Substitutions in a minibinder against a plasmid pRiA4b Orf3-like protein

The target is a plasmid pRiA4b Orf3-like domain-containing protein from Bacteroidota, or possibly one domain of it.

Target sequence: MTYKIRVILDNDNDEDVFKDFEVSKNINLIKFHEYIKKEFNLQGSEMASFYSVNKNWETLIEYTLVPFDDNCVPMERLSLHEILNNNESSILYVYDFMNMWTFFIELLHETSKKENESHISIIFSRGNVPKIAPKKRFTNDDENILSNDFNI

Starting binder sequence: PPKKPKTPEQIAREKLLGEMLEEMEEMKQEVQKIVAEMRAAGKSEEEVGAYLFEQTKIEYDMFLVFLKLYMQRKRDNQ

Here is the predicted structure of the unmutated complex.
Amino acid sequence: MTYKIRVILDNDNDEDVFKDFEVSKNINLIKFHEYIKKEFNLQGSEMASFYSVNKNWETLIEYTLVPFDDNCVPMERLSLHEILNNNESSILYVYDFMNMWTFFIELLHETSKKENESHISIIFSRGNVPKIAPKKRFTNDDENILSNDFNI
Amino acid sequence: PPKKPKTPEQIAREKLLGEMLEEMEEMKQEVQKIVAEMRAAGKSEEEVGAYLFEQTKIEYDMFLVFLKLYMQRKRDNQ
């Protein structure tokens, strides 16, 4: 069986950048990571992790490419369906902890398609993937401070 | 329609997130400086690598705290 999934780059709302994949639910997490890195043209040999999340997008479990200690769950032991399924239909992927290439991954639906364990292909792409990780911005509150709400 | 005002908790979270990004950037620059100094002093690549490994652990712990707060902000904006 395969999944149709959406992998959405967190670019802080400048433009939509996402890719839809058809993927074997049995794909190993390291192979899945490698495909995302390739398709989004992520450079280098940096650290990466998947995260399970609850319905409020709070991170629960980390699945690391290379574990630092016994508290980490290594990607190499797991298939995609073990962390992304109908009960847990959203996960995060972060590549390069200092630059924080962040992706929201959503299960759209299952298919009854019969594919090999390594199957993954692009169905649809939207937007241009930036060369440099999108910057996170929070404390630029000029718009809120300069709001006329206090002057009316 | 006017935007809803942010709660004190939301304002504090955004301020903390901004401060953490500044601290992470300062740490990145300090690490680069220290590595350059270690190499100029003739330290081995094994010694530099050990330093970098310990700094990566600190950066990783900081990133995990940042990610938790960042995801709470994303939830609040939904």
């Amino acid at each position: 069986m395969t999944y149709k999934i959406r992998v959405i780059l967190d670019n802080d709302n400048d433009e939509d950048v996402f890719k839809d994949f058809e993927v074997s639910k049995n794909i190993n997490l390291i192979k899945f990571h490698e495909y995302i890195k390739k398709e989004f043209n992520l450079q280098g040999s940096e650290m990466a992790s998947f995260y399970s999340v609850n319905k409020n997008w709070e991170t629960l479990i980390e699945y690391t490419l290379v574990p630092f200690d016994d508290n980490c769950v290594p990607m190499e032991r797991l298939s995609l369906h073990e962390i992304l399924n109908n009960n847990e239909s959203s996960i995060l992927y972060v590549y390069d902890f200092m630059n924080m290439w962040t992706f929201f991954i959503e299960l759209l639906h299952e298919t009854s398609k019969k594919e090999n364990e390594s199957h993954i292909s692009i169905i649809f792409s939207r937007g241009n993937v930036p060369k440099i990780a999108p910057k996170k911005r929070f404390t630029n509150d000029d718009e809120n401070i300069l709001s006329n709400d206090f002057n009316i | 329609p006017p935007k809803k005002p942010k709660t004190p908790e939301q304002i504090a979270r955004e301020k903390l997130l901004g401060e953490m990004l500044e601290e992470m950037e300062e740490m990145k620059q300090e690490v680069q400086k220290i590595v350059a100094e270690m190499r100029a002093a003739g330290k081995s690549e094994e010694e530099v690598g050990a330093y970098l490994f310990e700094q990566t652990k600190i950066e990783y712990d900081m990133f995990l705290v940042f990610l938790k707060l960042y995801m709470q902000r994303k939830r609040d904006n939904q």

All complexes described here are computer models, and every binding outcome is a prediction drawn from them rather than a measurement.

1. The first candidate carries M24H, in the binder's first helix, where the methionine rests against target M98. Predicted binding is greatly reduced. The histidine touches target M98 and M100 and hydrogen-bonds to the M98 backbone, while binder K28 gains a hydrogen bond to target N99. These bonds probably fail to repay the cost of putting a rigid, polar ring among methionines.

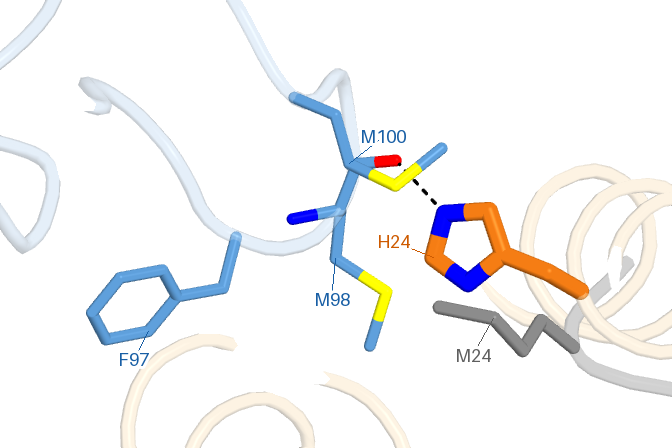
M24H is shown with target F97, M98 and M100, with the old side chain in gray, the new one in orange and the target's residues in blue. In every panel, a dashed line is a polar contact in that particular model; the text goes by what most predictions agree on, which may be fewer bonds.

2. M24V replaces the same methionine, and its contact with target M98, with a short, branched side chain. Computed binding goes down. Valine still reaches M98, but binder L64 loses target Y51. With both histidine and valine faring worse, the site seems to prefer a side chain that is long and flexible as well as nonpolar.

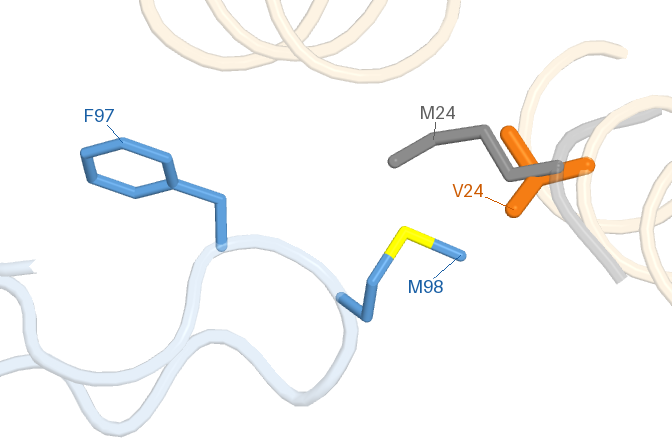
M24V is shown beside target F97 and M98.

3. F66L alters a second-helix residue that lies against target M100 and F138. The substitution is expected to hurt. Leucine keeps only M100, and binder L17 and Y70 also lose F138, although the bond from binder K28 to target N99 appears again. The phenyl ring likely holds together a hydrophobic cluster around F138.

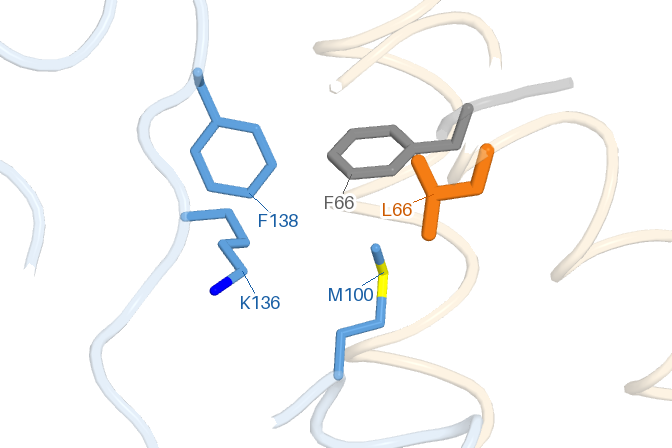
F66L is shown with target M100, K136 and F138.

4. K28Y changes a first-helix lysine that only grazes target M98 and N99. This candidate is far inferior by the score. It cannot be placed reliably on the target, so there are no contacts to interpret. A bulky ring may not fit where a flexible lysine does.

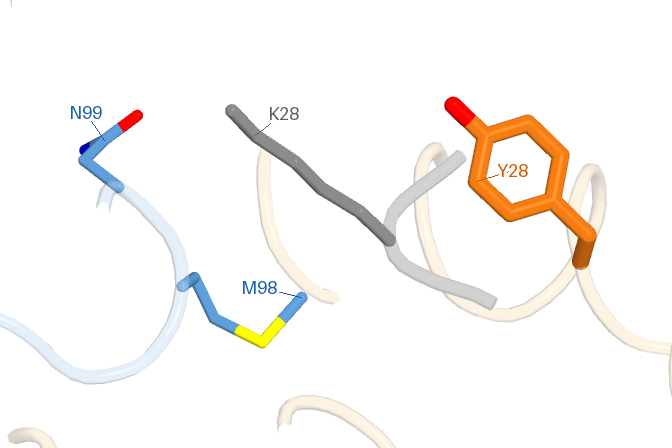
K28Y, laid onto the parent's pose, is shown near target M98 and N99.

5. Y60F removes the hydroxyl from a second-helix tyrosine that hydrogen-bonds to target E62 and sits against E62, F68 and F97. This is predicted to impair binding severely. The ring keeps those neighbors and adds target T64 and C72, and binder F63 picks up target Y51, but the hydrogen bond is gone. The likely cost is a carboxylate left beside a nonpolar ring without its polar partner.

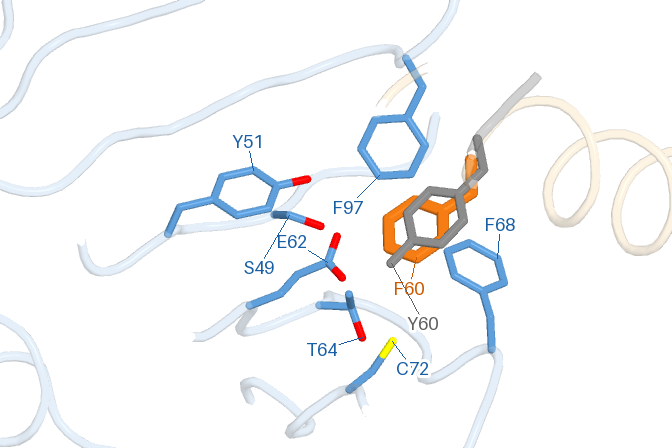
Y60F is shown among target Y51, E62, T64, F68, C72 and F97.

6. L17Y puts an aromatic ring in place of a first-helix leucine that leans on target F138. Computed binding goes down sharply, and modeling yields no dependable arrangement of the two chains. Tyrosine may be too large for this spot, though there are no contacts to confirm it.

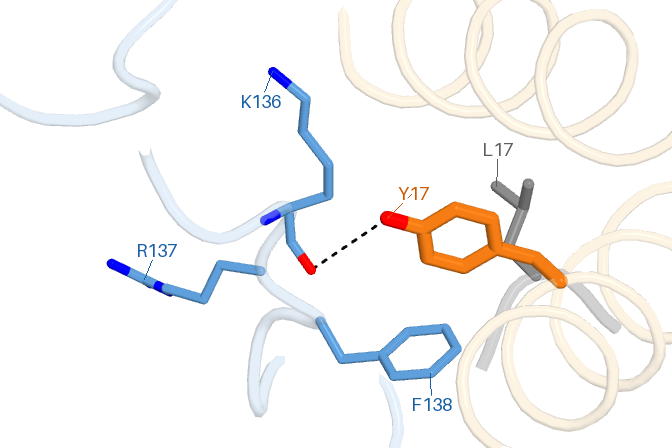
L17Y is shown with target K136, R137 and F138.

7. This candidate combines L17Q and Y70K. In the parent sequence, L17 touches target F138, while Y70, in the second helix, contacts target D10, K136 and F138 and hydrogen-bonds to D10. Predicted binding is much reduced, and the binder's placement is again uncertain. Making two neighbors of F138 more polar at once may undo that cluster, but the loss cannot be assigned to either substitution.

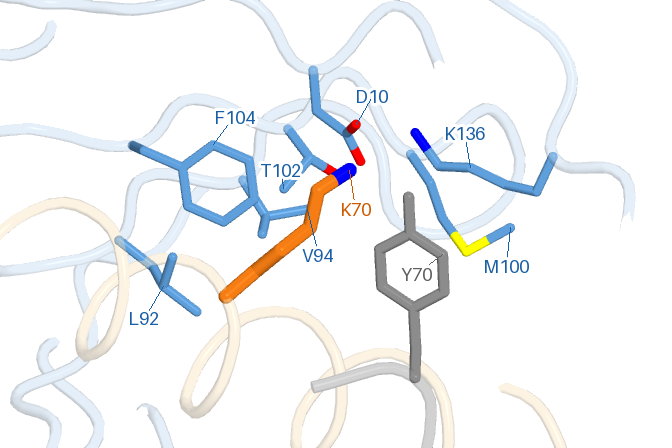
Y70K, laid onto the parent's pose, is shown with target residues including D10, M100, F104 and K136.

8. L67Q changes a second-helix leucine seated on target Y51, T59 and L92. It is expected to hurt binding. Glutamine only brushes target T59, L92 and V94 and no longer rests on Y51. A polar amide is probably a poor cover for this largely hydrophobic surface.

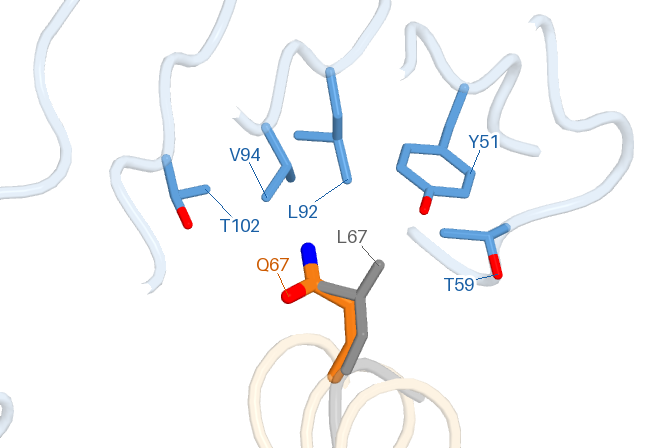
L67Q is shown with target Y51, T59, L92 and V94.

9. L67W replaces the same leucine, which covers target Y51, T59 and L92, with tryptophan. Predicted binding is improved, and this candidate becomes the parent sequence. The indole lies against target L92, T102 and F104 and hydrogen-bonds to the backbone of target W57. The binder shifts, so that its K28 bonds to target N99, its T56 meets M47 and its F63 meets Y51. In exchange, binder L21 leaves target K136, binder F66 leaves F138, and binder Y70 loses its bond to D10. Unlike glutamine, tryptophan offers a broad nonpolar face along with its hydrogen-bond donor, which probably explains the gain.

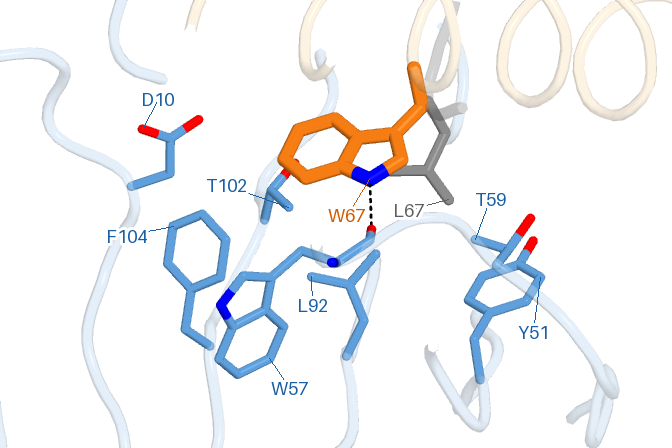
L67W is shown with target Y51, W57, L92, T102 and F104.

10. E59F changes a second-helix glutamate that lies against target M98. Computed binding goes up, and the substitution joins L67W in the parent sequence. The ring contacts both target F97 and M98, and binder V31 gains a contact with M98 as binder M24 loses one. Replacing a charge with an aromatic ring plausibly suits these two hydrophobic loop residues.

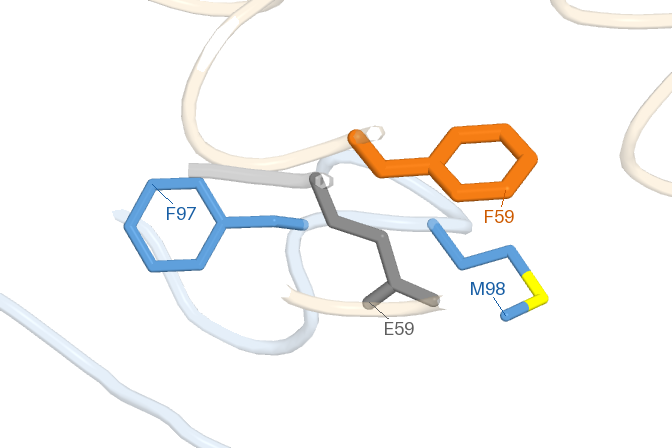
E59F is shown beside target F97 and M98.

11. R75F alters an arginine near the end of the second helix that touches target N56 and forms a salt bridge with E58. Predicted binding is essentially unchanged, and the arginine stays. Phenylalanine keeps N56 and gives up the salt bridge, while binder M71 gains target F104. Either this peripheral ion pair is worth little or the added packing offsets its loss.

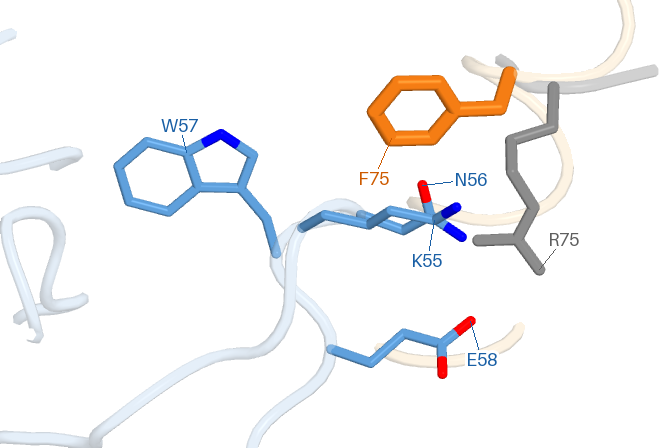
R75F is shown with target K55, N56, W57 and E58.

12. K15Q changes a first-helix lysine that has no consistent contact with the target. The candidate is about level with the parent sequence by the score and is not kept. Glutamine also stays clear of the target, as fits a position outside the interface. The contact between binder M71 and target F104 appears here too, so it is not specific to R75F.

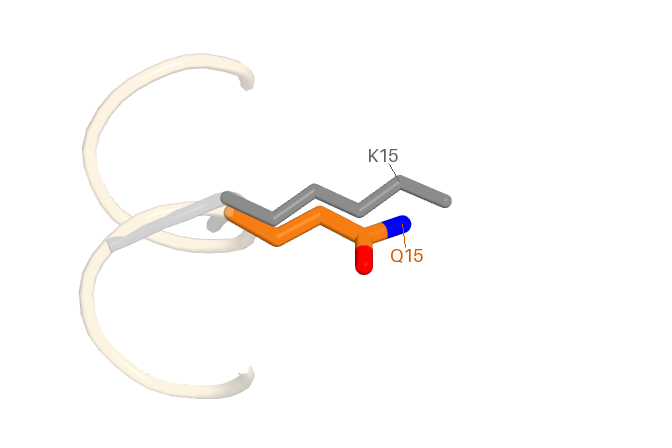
K15Q is shown with no target residue close enough to be drawn.

13. F59H and F66W are made together in the second helix. Binder F59 covers target F97 and M98, and binder F66 now touches target M100 and K136. The pair is predicted to impair binding. Histidine keeps both neighbors, but tryptophan retains only K136. Binder K28, F63 and Y70 lose target M98, Y51 and K136 respectively, while binder K68 gains target E58. A more polar ring at 59, an oversized one at 66, or both could be responsible.

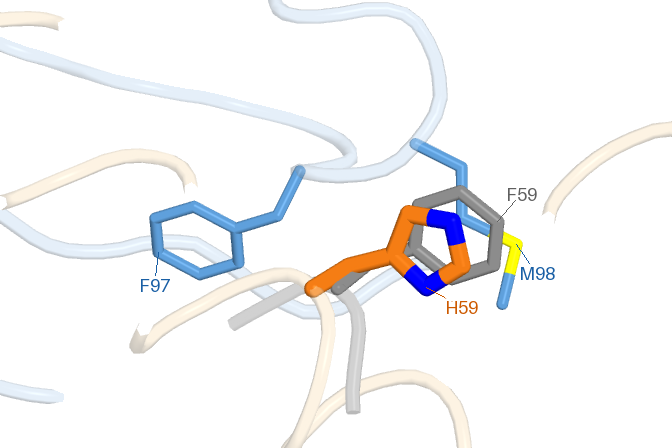
F59H is shown beside target F97 and M98.

14. L17I is paired with Y60R. Binder L17 rests on target F138, and binder Y60 contacts target M47, E62, F68 and F97, with a hydrogen bond to E62. The combination is expected to help, and both substitutions enter the parent sequence. Isoleucine keeps F138, while arginine forms salt bridges with target E62 and D69 and still lies along F68 and F97. Binder T56 gains target F68, and binder F63 loses Y51. Pairing with the acids is an attractive explanation and agrees with the Y60F result, but neither substitution is tested alone.

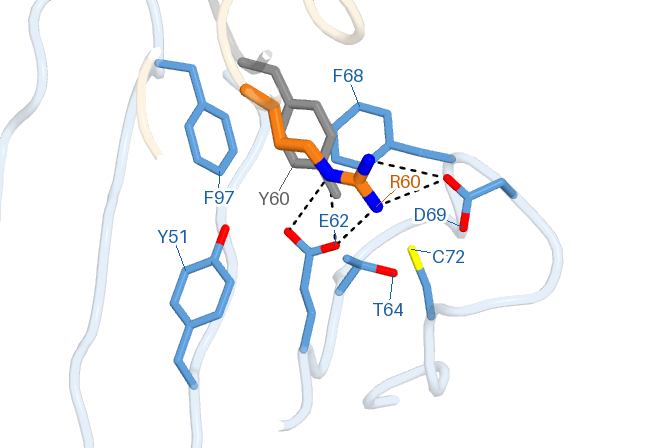
Y60R is shown with target E62, F68, D69 and F97.

15. K57G strips away a second-helix side chain that lies on target F68. Computed binding holds roughly steady, and the lysine is retained. Glycine hardly reaches F68. The lysine's contact may be redundant, since binder F53, T56 and R60 also surround that ring.

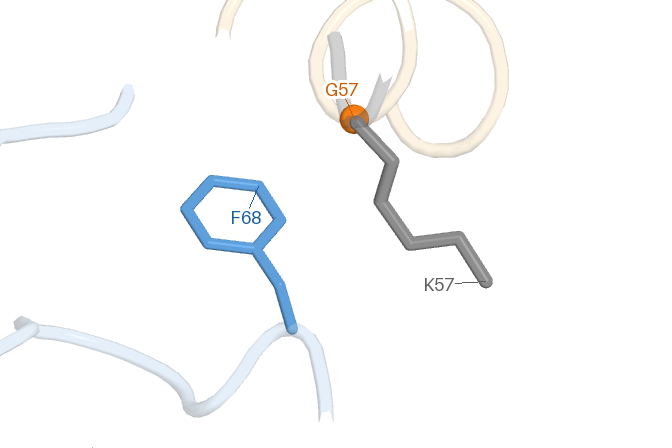
K57G is shown beside target F68.

16. Y70N shrinks a tyrosine whose contacts have narrowed to target K136. Predicted binding is about the same, so the parent sequence stands. Asparagine just skims target F138, while binder T56 gains target F97 and binder W67 gains D10. The tyrosine may have little left to contribute after losing its bond to D10 in the shift that came with L67W.

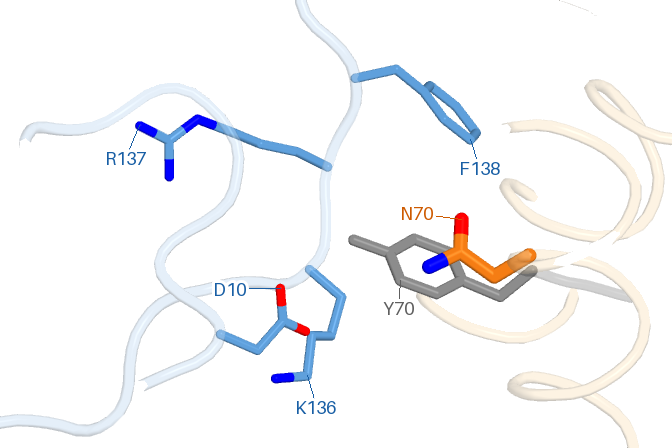
Y70N is shown with target D10, K136 and F138.

17. G18M adds a side chain at a first-helix position that scarcely meets target F138. The candidate is neither clearly superior nor inferior by the score and is set aside. Methionine does settle against F138. The contact may add little because binder I17 and L21 already cover that ring.

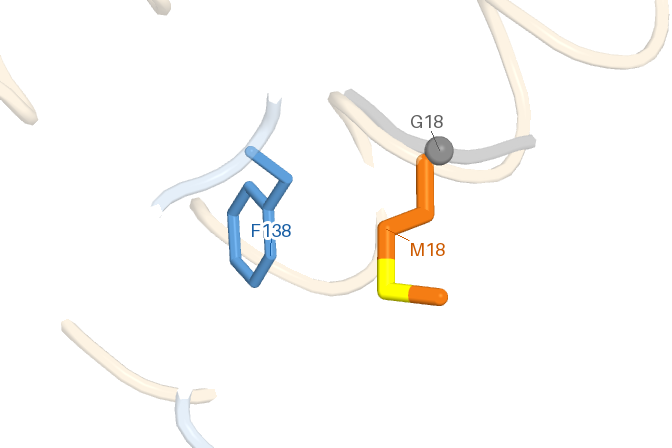
G18M is shown beside target F138.

18. L64M and M71Y both fall in the second helix, where L64 touches target Y51 and T59, and M71 touches target W57 and F104. Computed binding goes down, and neither is kept. The methionine at 64 holds Y51 but loses T59, while the tyrosine at 71 keeps both neighbors and adds target N56. Looser packing at 64 or crowding at 71 is possible, but the two cannot be separated.

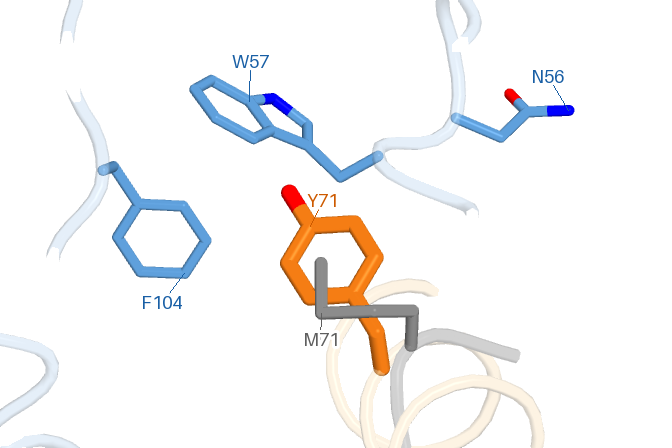
M71Y is shown with target N56, W57 and F104.

The best design is candidate 14, which carries L17I, E59F, Y60R and L67W. Its modeled interface is confident, and its predicted binding is greatly improved over the start.

Final binder sequence: PPKKPKTPEQIAREKLIGEMLEEMEEMKQEVQKIVAEMRAAGKSEEEVGAYLFEQTKIFRDMFLVFWKLYMQRKRDNQ

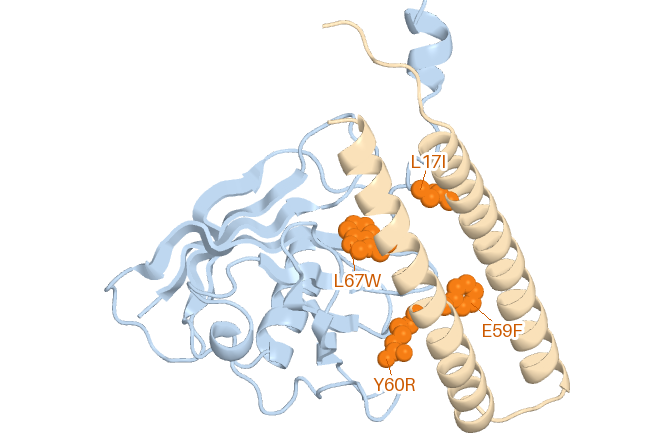
The whole final complex is shown with the target in pale blue, the binder in pale orange and the side chains that differ from the start as orange spheres.

Against this target, the predictions favor a hydrophobic face carried mainly by the binder's second helix, with a few well-placed polar groups. The clearest gains come from tryptophan at binder position 67, which covers target L92, T102 and F104 and bonds to the W57 backbone, and phenylalanine at 59, against target F97 and M98. Position 60 appears to need a polar partner for target E62. Arginine, adopted together with L17I, provides one and also reaches D69. Binder F53 and F63 add packing on target F68 and F97 respectively, although neither is varied.

Around target M98, M100, K136 and F138, the models favor keeping a medium-sized aliphatic residue at binder position 17, methionine at 24, lysine at 28 and phenylalanine at 66. L64 and M71 are also best kept, on the evidence of one double substitution. Binder positions 15, 18, 57, 70 and 75 each tolerate a substitution in the later parent sequences, without a predicted gain. The predictions argue against tyrosine at 17 or 28, histidine or valine at 24, leucine at 66, glutamine at 67 and phenylalanine at 60. They also caution against judging a substitution by added contacts alone, since M24H and Y60F both touch more of the target and both lose heavily in predicted binding.